Nanobody design against a Thermococcus Roadblock/LAMTOR2 domain-containing protein

Target sequence: MGLLDRLRKLLRPESQEFLDFKDMLLRKFEISGFLLATTEGLPIGGTLESPEELSAKLPELKKGLAEIEPSNDYLVITPSAVYCILQVTSDVMMLTKGTRVLTWEEIEELKLATREELKL

Starting nanobody (VHH): QVQLQESGGGLVQAGGSLRLSCKASGIILSKYLVTWYRQAPGKERELVALITPKGRTNTVDSVKGRFTISRDNVQNTVYLEMNNLKPEDTAVYYCNAKDIMTDVSYWGQGTQVTVSS

Backbone model:
């Protein structure tokens, strides 16, 4: 991290609390948007549009996927995007939208970084 | 020893107000994801409101505009301010504190809220 980047961090207002996290998600994982929600469908935060509607649907979507194969985490690949549907903690889920298929090791790194962001 | 103690419940008429408290010992609540849940007789426990370590809050649609969650770090206490109470808000209210890094949770014993029509 260069001096200019450090200075910009020090001068950022509180309203930019996800900007460093969003930059890391894009640079490291090619993730352009995310949503954090409880497993009961309440949004916690994120950058995706319609967070209330998406948060309400996310637990039901994961249940549907689990009927095919039980898992904590899913990758959903479409011609236009790669989505991650992740269990970050027992109570917190994450939906990501990006362009690159992550390895399972990268998925665990992403989940850890997300827990660190929520703790801050 | 970690303890969460809810208080502030009671009987109130519809349209009234109550403030619930969740006071912690053995942990610092501002380091935890704190959630209020409620459970009415014969029903499943449901999430009501949350506050994150950074202080971000949200409430479920059924109580939005009526309930507010907040935190006092000096008193190590999380509050649920409940206004314009309705009979359907009648339940035992529980607080939960989750350590996001370890996924360990602590629960309080609950406090009864009864809203008469």
């Amino acid at each position: 991290m260069g001096l200019l980047d450090r200075l910009r961090k020090l001068l950022r207002p509180e309203s930019q609390e996800f900007l460093d996290f969003k930059d890391m998600l894009l640079r490291k994982f090619e993730i352009s948007g995310f949503l954090l929600a409880t497993t009961e469908g309440l949004p916690i935060g994120g950058t995706l549009e319609s967070p209330e509607e998406l948060s309400a649907k996310l637990p039901e979507l994961k249940k549907g996927l689990a009927e095919i194969e039980p898992s904590n985490d899913y990758l959903v690949i479409t011609p236009s995007a790669v989505y991650c549907i992740l269990q970050v903690t027992s109570d917190v889920m994450m939906l990501t939208k990006g362009t690159r298929v992550l390895t399972w090791e990268e998925i665990e790194e992403l989940k850890l970084a997300t827990r660190e962001e929520l703790k801050l | 020893q970690v303890q969460l103690q809810e208080s502030g419940g009671g009987l109130v008429q519809a349209g009234g107000s109550l403030r619930l408290s969740c006071k912690a010992s053995g942990i610092i609540l501002s380091k935890y994801l704190v959630t209020w849940y409620r459970q009415a007789p014969g029903k499943e426990r449901e999430l009501v409101a949350l506050i994150t370590p950074k202080g971000r809050t949200n409430t479920v649609d059924s109580v939005k505009g009526r309930f507010t969650i907040s935190r006092d770090n000096v008193q190590n206490t999380v509050y649920l301010e409940m206004n314009n109470l309705k009979p359907e808000d009648t339940a035992v209210y529980y607080c939960n504190a989750k350590d996001i890094m370890t996924d360990v949770s602590y629960w309080g014993q609950g406090t009864q809220v009864t809203v008469s029509s």

The site on this Roadblock/LAMTOR2 protein includes helical residues R115, E116, L118 and K119, strand residues T38, I44, T89 and V92, and loop residues including L42, P43, S90 and D91. The nanobody's CDR2 and nearby framework cover target L42, while CDR3 reaches target S90, D91 and the helix. Numbering is sequential along each chain and follows no antibody scheme.

All structures and binding changes here are computational predictions, not observations. Each design modifies the best one so far, called the parent sequence, and substitutions are always in the nanobody.

Design 1. The substitutions are R to S at position 56, K to I at 98 and M to G at 101. In CDR2, R56 grazes target I44 and G45. In CDR3, K98 forms a salt bridge with target D91 and a hydrogen bond to S90, while M101 lies against target R115, E116 and K119. The design underperforms badly in silico and has no reliable placement on the target. Losing the charge opposite D91 is a plausible cause, though the three changes cannot be separated.

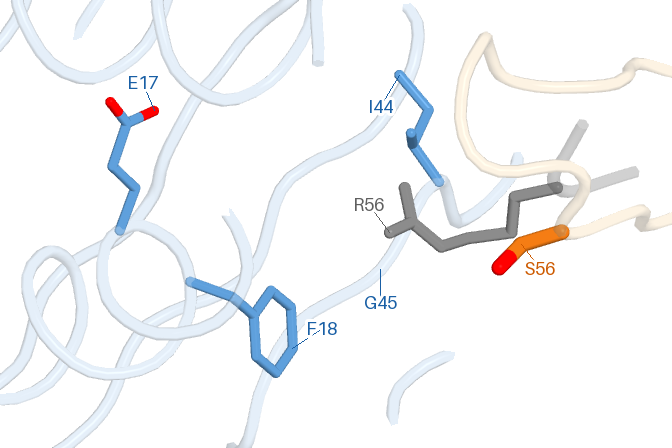
R to S at position 56 near target E17, F18, I44 and G45, with the old side chain gray, the new one orange and target residues blue. Dashes in these pictures mark polar contacts in a single prediction; only those that persist from model to model count as bonds in the text.

Design 2. This design changes K to R at position 54, R to E at 56 and D to G at 103. K54 pairs with target E117 and contacts L120, and R56 skims target I44. D103 rests against target T89 and hydrogen-bonds to both the side chain and backbone of S90. The calculation strongly disfavors the result, leaving its binding mode uncertain. Arginine keeps the charge at 54, but glycine has no side chain to replace those hydrogen bonds, which may be the greater cost.

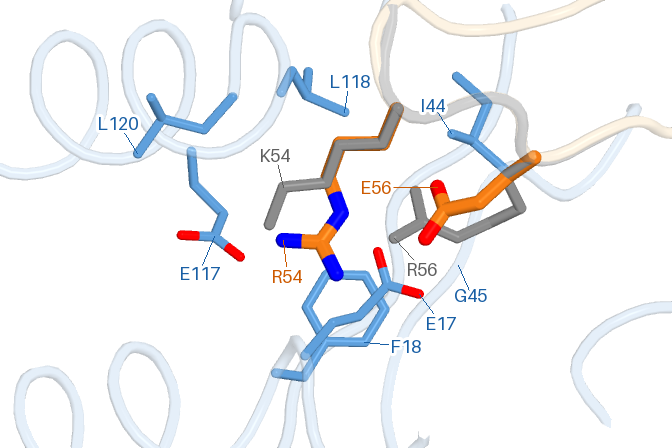
K to R at 54 and R to E at 56, overlaid on the parent pose near target F18, I44 and E117.

Design 3. Here the substitutions are L to V at position 50, N to M at 58 and I to F at 100. L50 and N58 both contact target L42, and N58 also hydrogen-bonds to the backbone of target P43. I100 sits against target R115 and L118. The design ranks far worse, with no dependable model of the complex. Valine may be too short to cover L42, methionine lacks the hydrogen-bonding amide, and phenylalanine could crowd the helix.

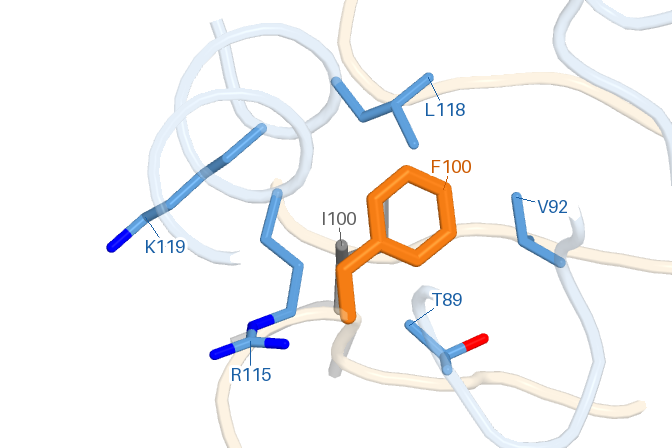
I to F at 100, overlaid on the parent pose near target R115, L118 and K119.

Design 4. The changes are P to A at position 53, N to A at 58 and S to G at 105. P53 leans on target K119, N58 bonds to the target backbone at P43, and S105 is at the edge of target D91. The design comes out far behind in the prediction and cannot be placed with confidence. Alanine removes the amide at 58, while losing proline and adding glycine may loosen both loops.

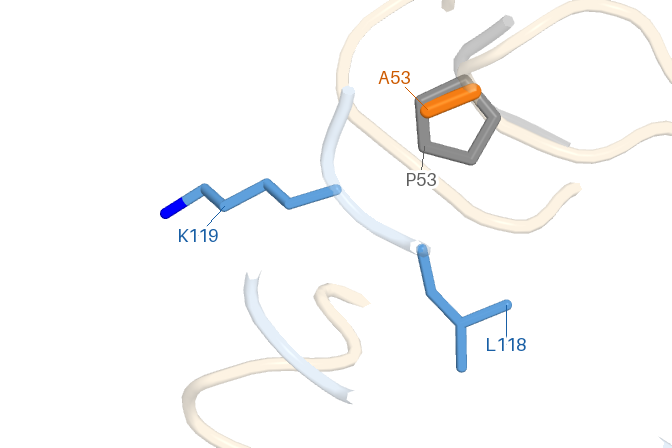
P to A at 53, beside target L118 and K119.

Design 5. This design makes T to I at position 52, R to F at 56 and M to S at 101. T52 and R56 only brush target I44, whereas M101 lies along target R115, E116 and K119. It outperforms the parent in silico, and all three substitutions are carried forward. I52 and F56 now both press against target I44, S101 hydrogen-bonds to target K119, and the nanobody's K54 gains contact with target F18. Nonpolar side chains probably bury the isoleucine better than threonine and arginine do, although the serine may share the credit.

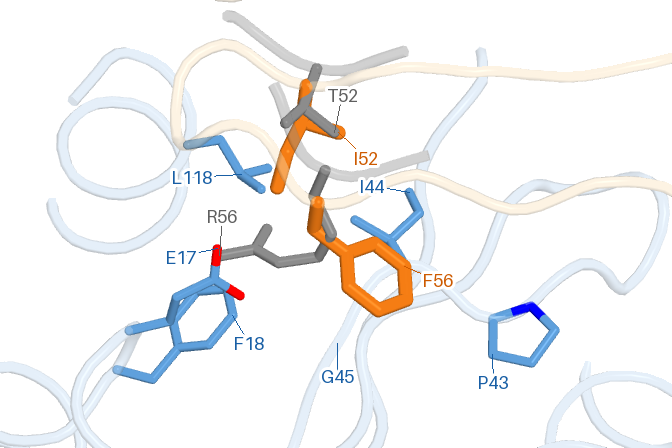
R to F at 56 and T to I at 52, near target F18, P43 and I44.

Design 6. The substitutions are L to I at position 33 in CDR1 and T to S at 59 in CDR2. L33 has marginal contact with target V92, as T59 does with target L42. The design is superior by the score and becomes the parent sequence. Both new residues remain peripheral, and the nanobody's S101 loses its close packing with target K119, so the contacts do not explain the gain.

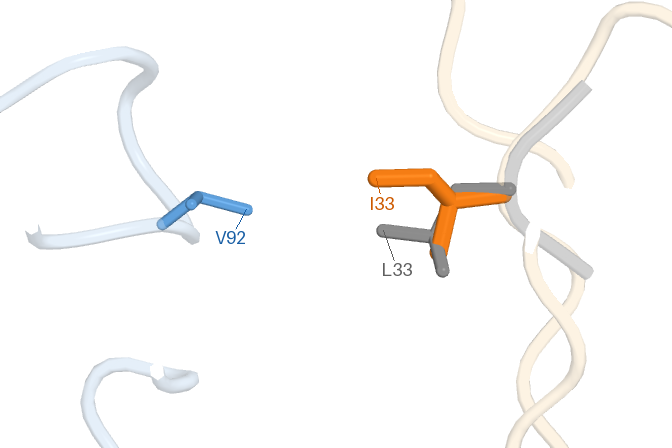
L to I at 33, beside target V92.

Design 7. This design changes P to M at position 53, N to S at 58 and D to S at 103. P53 now rests on target L118 and K119, while N58 and D103 hydrogen-bond to target P43 and S90, respectively. It is greatly inferior by the score, and the model settles on no trustworthy arrangement. Serine is polar, but it may be too short to reproduce either set of bonds.

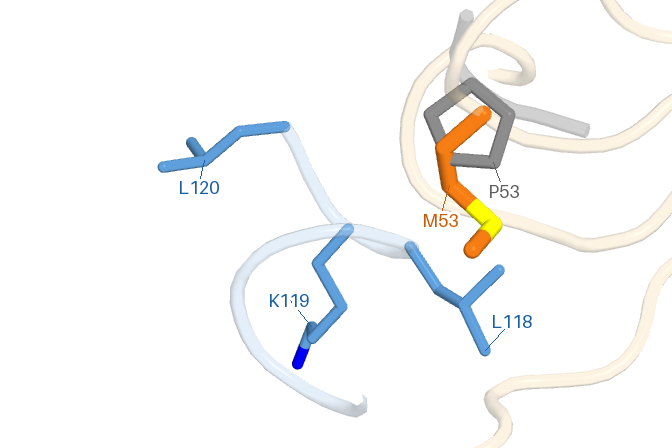
P to M at 53, near target L118, K119 and L120.

Design 8. The substitutions are K to N at position 54, K to R at 98 and I to A at 100. K54 forms a salt bridge with target E117 and contacts F18 and L120. K98 engages target S90 and D91, and I100 lies against target R115, L118 and K119. The calculation favors this design, which becomes the parent sequence.

N54 only skims the target, R98 keeps the salt bridge to D91 without the bond to S90, and A100 retains contact with L118. Target K119 exchanges its hydrogen bond with the nanobody's S101 for one with the K31 backbone and a salt bridge with D99. The smaller alanine may make room for this arrangement, which seems to outweigh the lost contacts, but no substitution is tested alone.

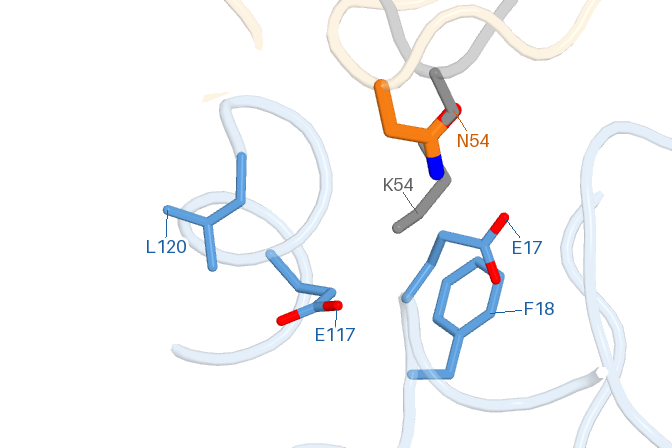
K to N at 54, near target E17, F18, E117 and L120.

Design 9. The changes are I to E at position 33, S to R at 101 and D to E at 103. I33 lightly touches target V92 and L118, S101 grazes target R115, E116 and K119, and D103 bonds to target S90. The design ranks much worse, and its position on the target is unresolved. E33 would put a charge beside nonpolar residues, R101 could be repelled by the helix's basic side chains, and E103 may overreach S90.

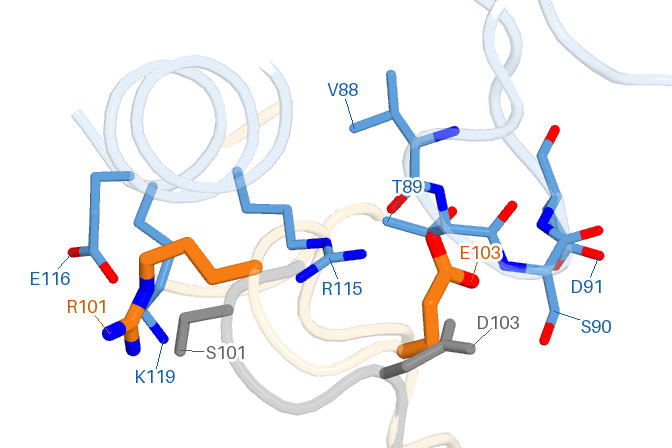
D to E at 103 and S to R at 101, overlaid on the parent pose near target S90, R115 and K119.

Design 10. This design makes L to M at position 50 and S to Y at 59. L50 spans target L42 and I44, with S59 at the fringe of L42. The prediction puts it well behind the parent, without a credible bound structure. Methionine is also nonpolar, so the leucine's shape may matter, or tyrosine may simply be too large at 59.

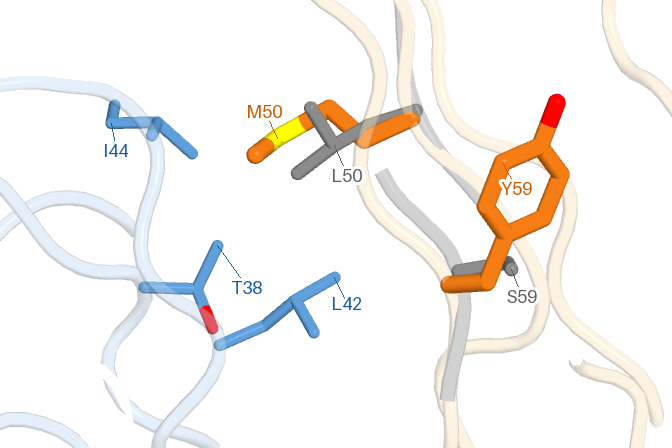
L to M at 50 and S to Y at 59, overlaid on the parent pose near target T38, L42 and I44.

Design 11. The substitutions are I to T at position 33, S to T at 59 and D to F at 103. I33 and S59 make only glancing contacts, with target V92 and L118 and with target L42, respectively. D103 holds target T89 and S90. The calculation heavily disfavors the design and offers no firm placement. The likeliest reason is phenylalanine, whose ring cannot replace the aspartate's hydrogen bonds.

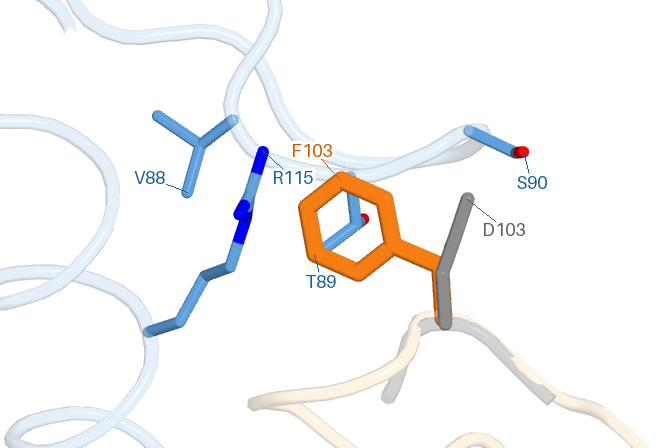
D to F at 103, overlaid on the parent pose near target T89, S90 and R115.

Design 12. Both changes are in CDR3: N to Q at position 96 and A to L at 100. N96 brushes target D91, and A100 sits against target L118. The design underperforms by a wide margin in silico, with no reliable complex. Leucine may take up the space beside target K119 that alanine leaves free, though the longer glutamine could also disturb the base of the loop.

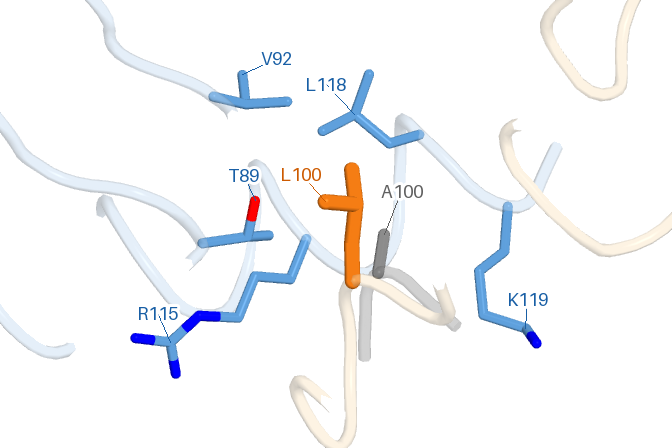
A to L at 100, overlaid on the parent pose near target R115, L118 and K119.

Design 13. This design changes P to W at position 53 and S to T at 101. P53 contacts target L118 and K119, and S101 lightly meets the same helix. It is far inferior by the score, and its binding mode is left in doubt. Tryptophan is the more drastic change, probably adding too much bulk while removing proline's restraint on CDR2.

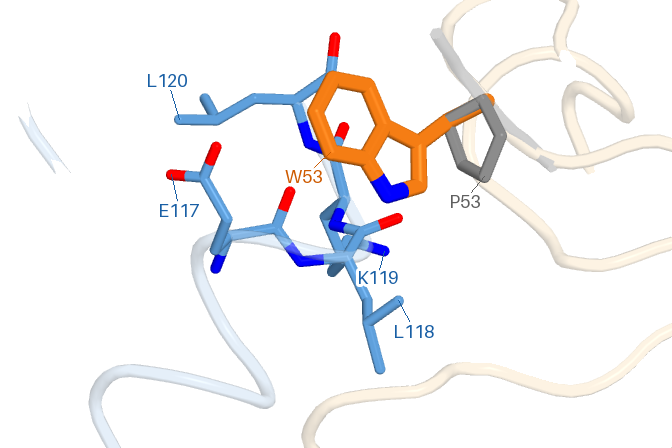
P to W at 53, overlaid on the parent pose near target L118, K119 and L120.

Design 14. The substitutions S to T at position 59, A to I at 100 and S to M at 101 each restore a starting residue. In the parent, S59 skims target L42, A100 contacts target L118, and S101 grazes the helix. The design ranks far worse.

This complex can still be modelled. T59 stays peripheral, I100 lies against target R115, L118 and K119, and M101 covers target R115, E116 and K119. However, target K119 loses both its hydrogen bond to the nanobody's K31 backbone and its salt bridge with D99. The larger side chains appear to displace polar interactions that are worth more than the added packing.

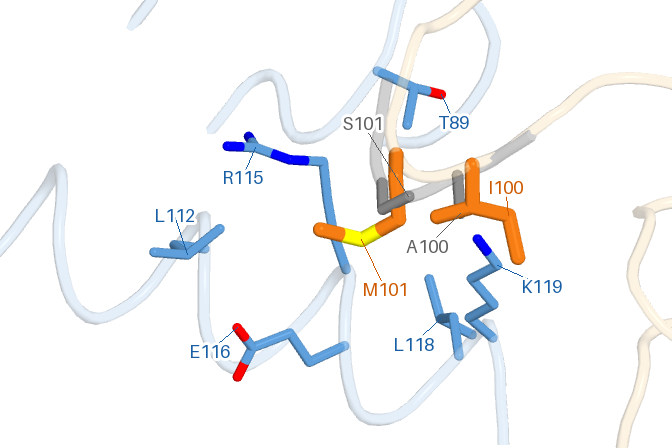
A to I at 100 and S to M at 101, near target R115, E116, L118 and K119.

Design 15. The changes are P to I at position 53, F to N at 56 and D to E at 103. P53 rests on target L118 and K119, F56 covers target I44, and D103 bonds to target S90. The design falls far behind in the prediction, lacking a convincing placement. Asparagine gives up the aromatic cover on I44, and glutamate may keep the right charge at the wrong distance.

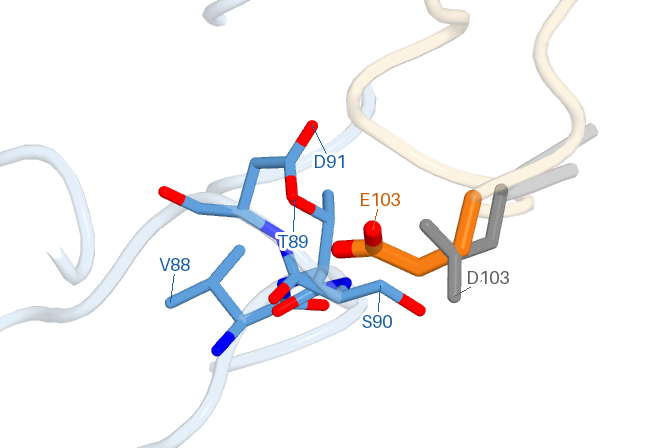
D to E at 103, overlaid on the parent pose near target T89, S90 and D91.

Design 16. This design makes S to I at position 59, A to G at 100 and S to W at 101. S59 borders target L42, A100 meets target L118, and S101 skims target R115, E116 and K119. It is strongly disfavored by the calculation, which finds no secure fit. Glycine removes the methyl group facing L118, and tryptophan may crowd the helix.

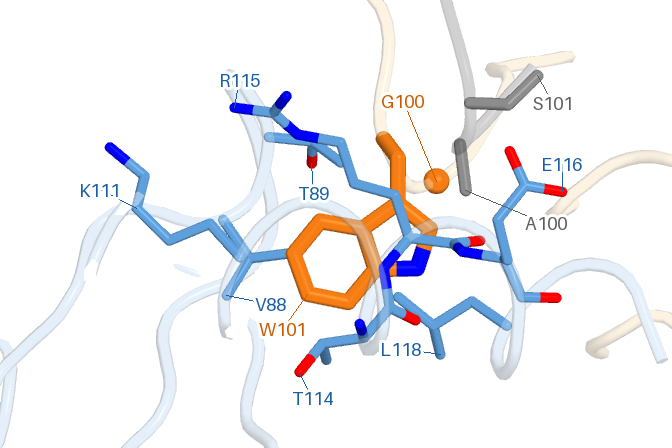
S to W at 101 and A to G at 100, overlaid on the parent pose near target R115, E116 and L118.

Design 17. The substitutions are I to L at position 52 and R to Y at 98. I52 by now has only light contact with target I44, while R98 forms the salt bridge with target D91. The design greatly underperforms in silico, and no dependable structure emerges. As with isoleucine in design 1, a neutral residue at 98 cannot pair with D91, which is the more likely cause.

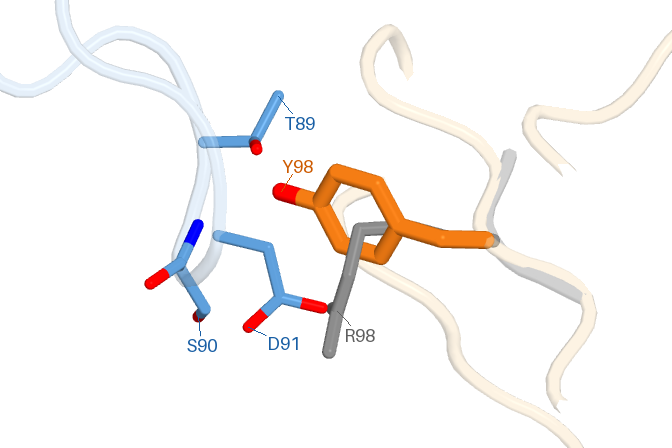
R to Y at 98, overlaid on the parent pose near target T89, S90 and D91.

Design 18. This design changes P to W at position 53, D to Q at 99 and D to Q at 103. P53 lies against target L118 and K119, D99 pairs with that same lysine, and D103 bonds to target S90. It ranks much worse, with an uncertain binding mode. The glutamines remove two well-placed carboxylates, but W53 also appears in design 13 and could account for the loss itself.

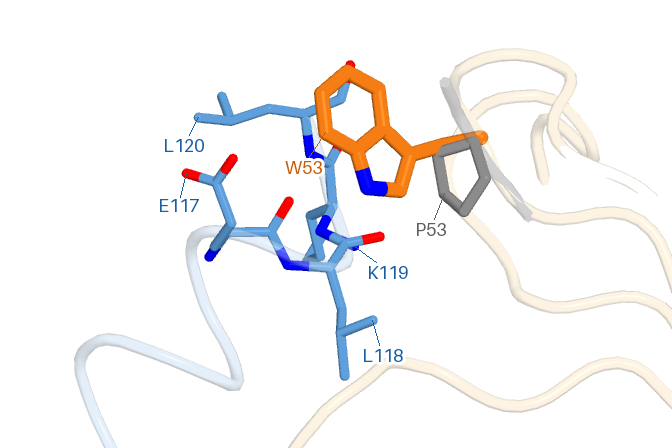
P to W at 53, overlaid on the parent pose near target E117, L118 and K119.

Design 19. The substitutions are D to T at position 99 and S to G at 101. D99 forms a salt bridge with target K119, and S101 brushes the helix. The design comes out a long way behind in the prediction and cannot be positioned reliably. Threonine cannot supply the negative charge, and glycine may make CDR3 too flexible.

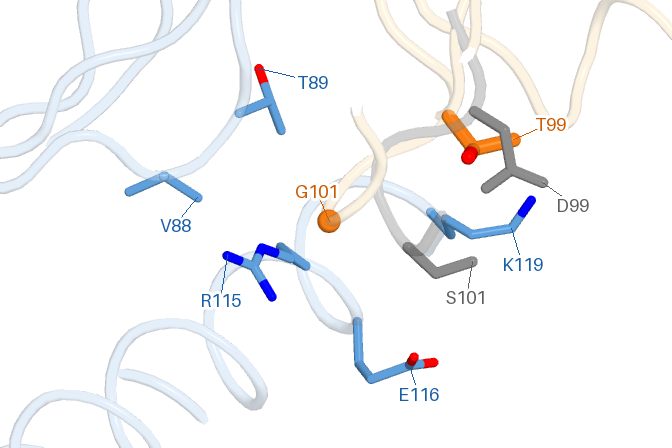
S to G at 101 and D to T at 99, overlaid on the parent pose near target R115, E116 and K119.

The best design overall is design 8, which ranks far better than the start and has a confidently predicted interface. It combines the substitutions from designs 5, 6 and 8, giving I33, I52, N54, F56, S59, R98, A100 and S101.

Final sequence: QVQLQESGGGLVQAGGSLRLSCKASGIILSKYIVTWYRQAPGKERELVALIIPNGFTNSVDSVKGRFTISRDNVQNTVYLEMNNLKPEDTAVYYCNARDASTDVSYWGQGTQVTVSS

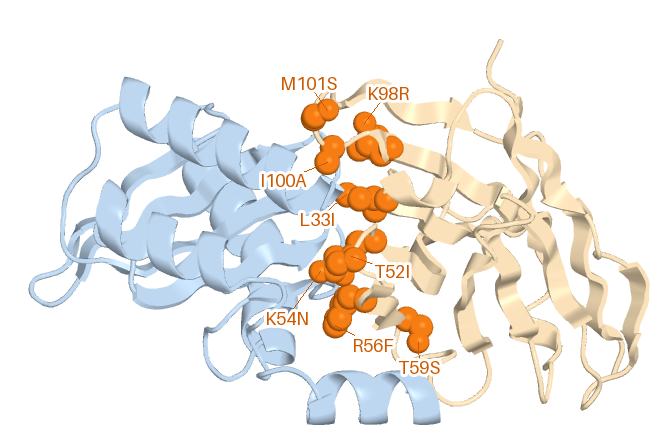
The final complex, with the target pale blue, the nanobody pale orange and side chains that differ from the start as orange spheres.

The predictions favor nonpolar cover over target L42 and I44, supplied by the nanobody's L50 and F56, with framework L47 against target T38 and E40. Beside this patch they favor asparagine at 58, bonded to the target backbone at P43, and proline at 53, against target L118 and K119.

In CDR3, the predictions favor lysine or arginine at 98 for target D91, aspartate at 99 for target K119, and aspartate at 103 for target S90. Alanine at 100 and serine at 101 appear to leave K119 room to reach both D99 and the K31 backbone.

The changes to avoid are added bulk at 100 and 101, loss of charge at 98 or 99, and replacement of L50, P53, N58 or D103, even with similar residues. Every design changes several positions together, so these preferences are inferences, best supported where they recur across designs.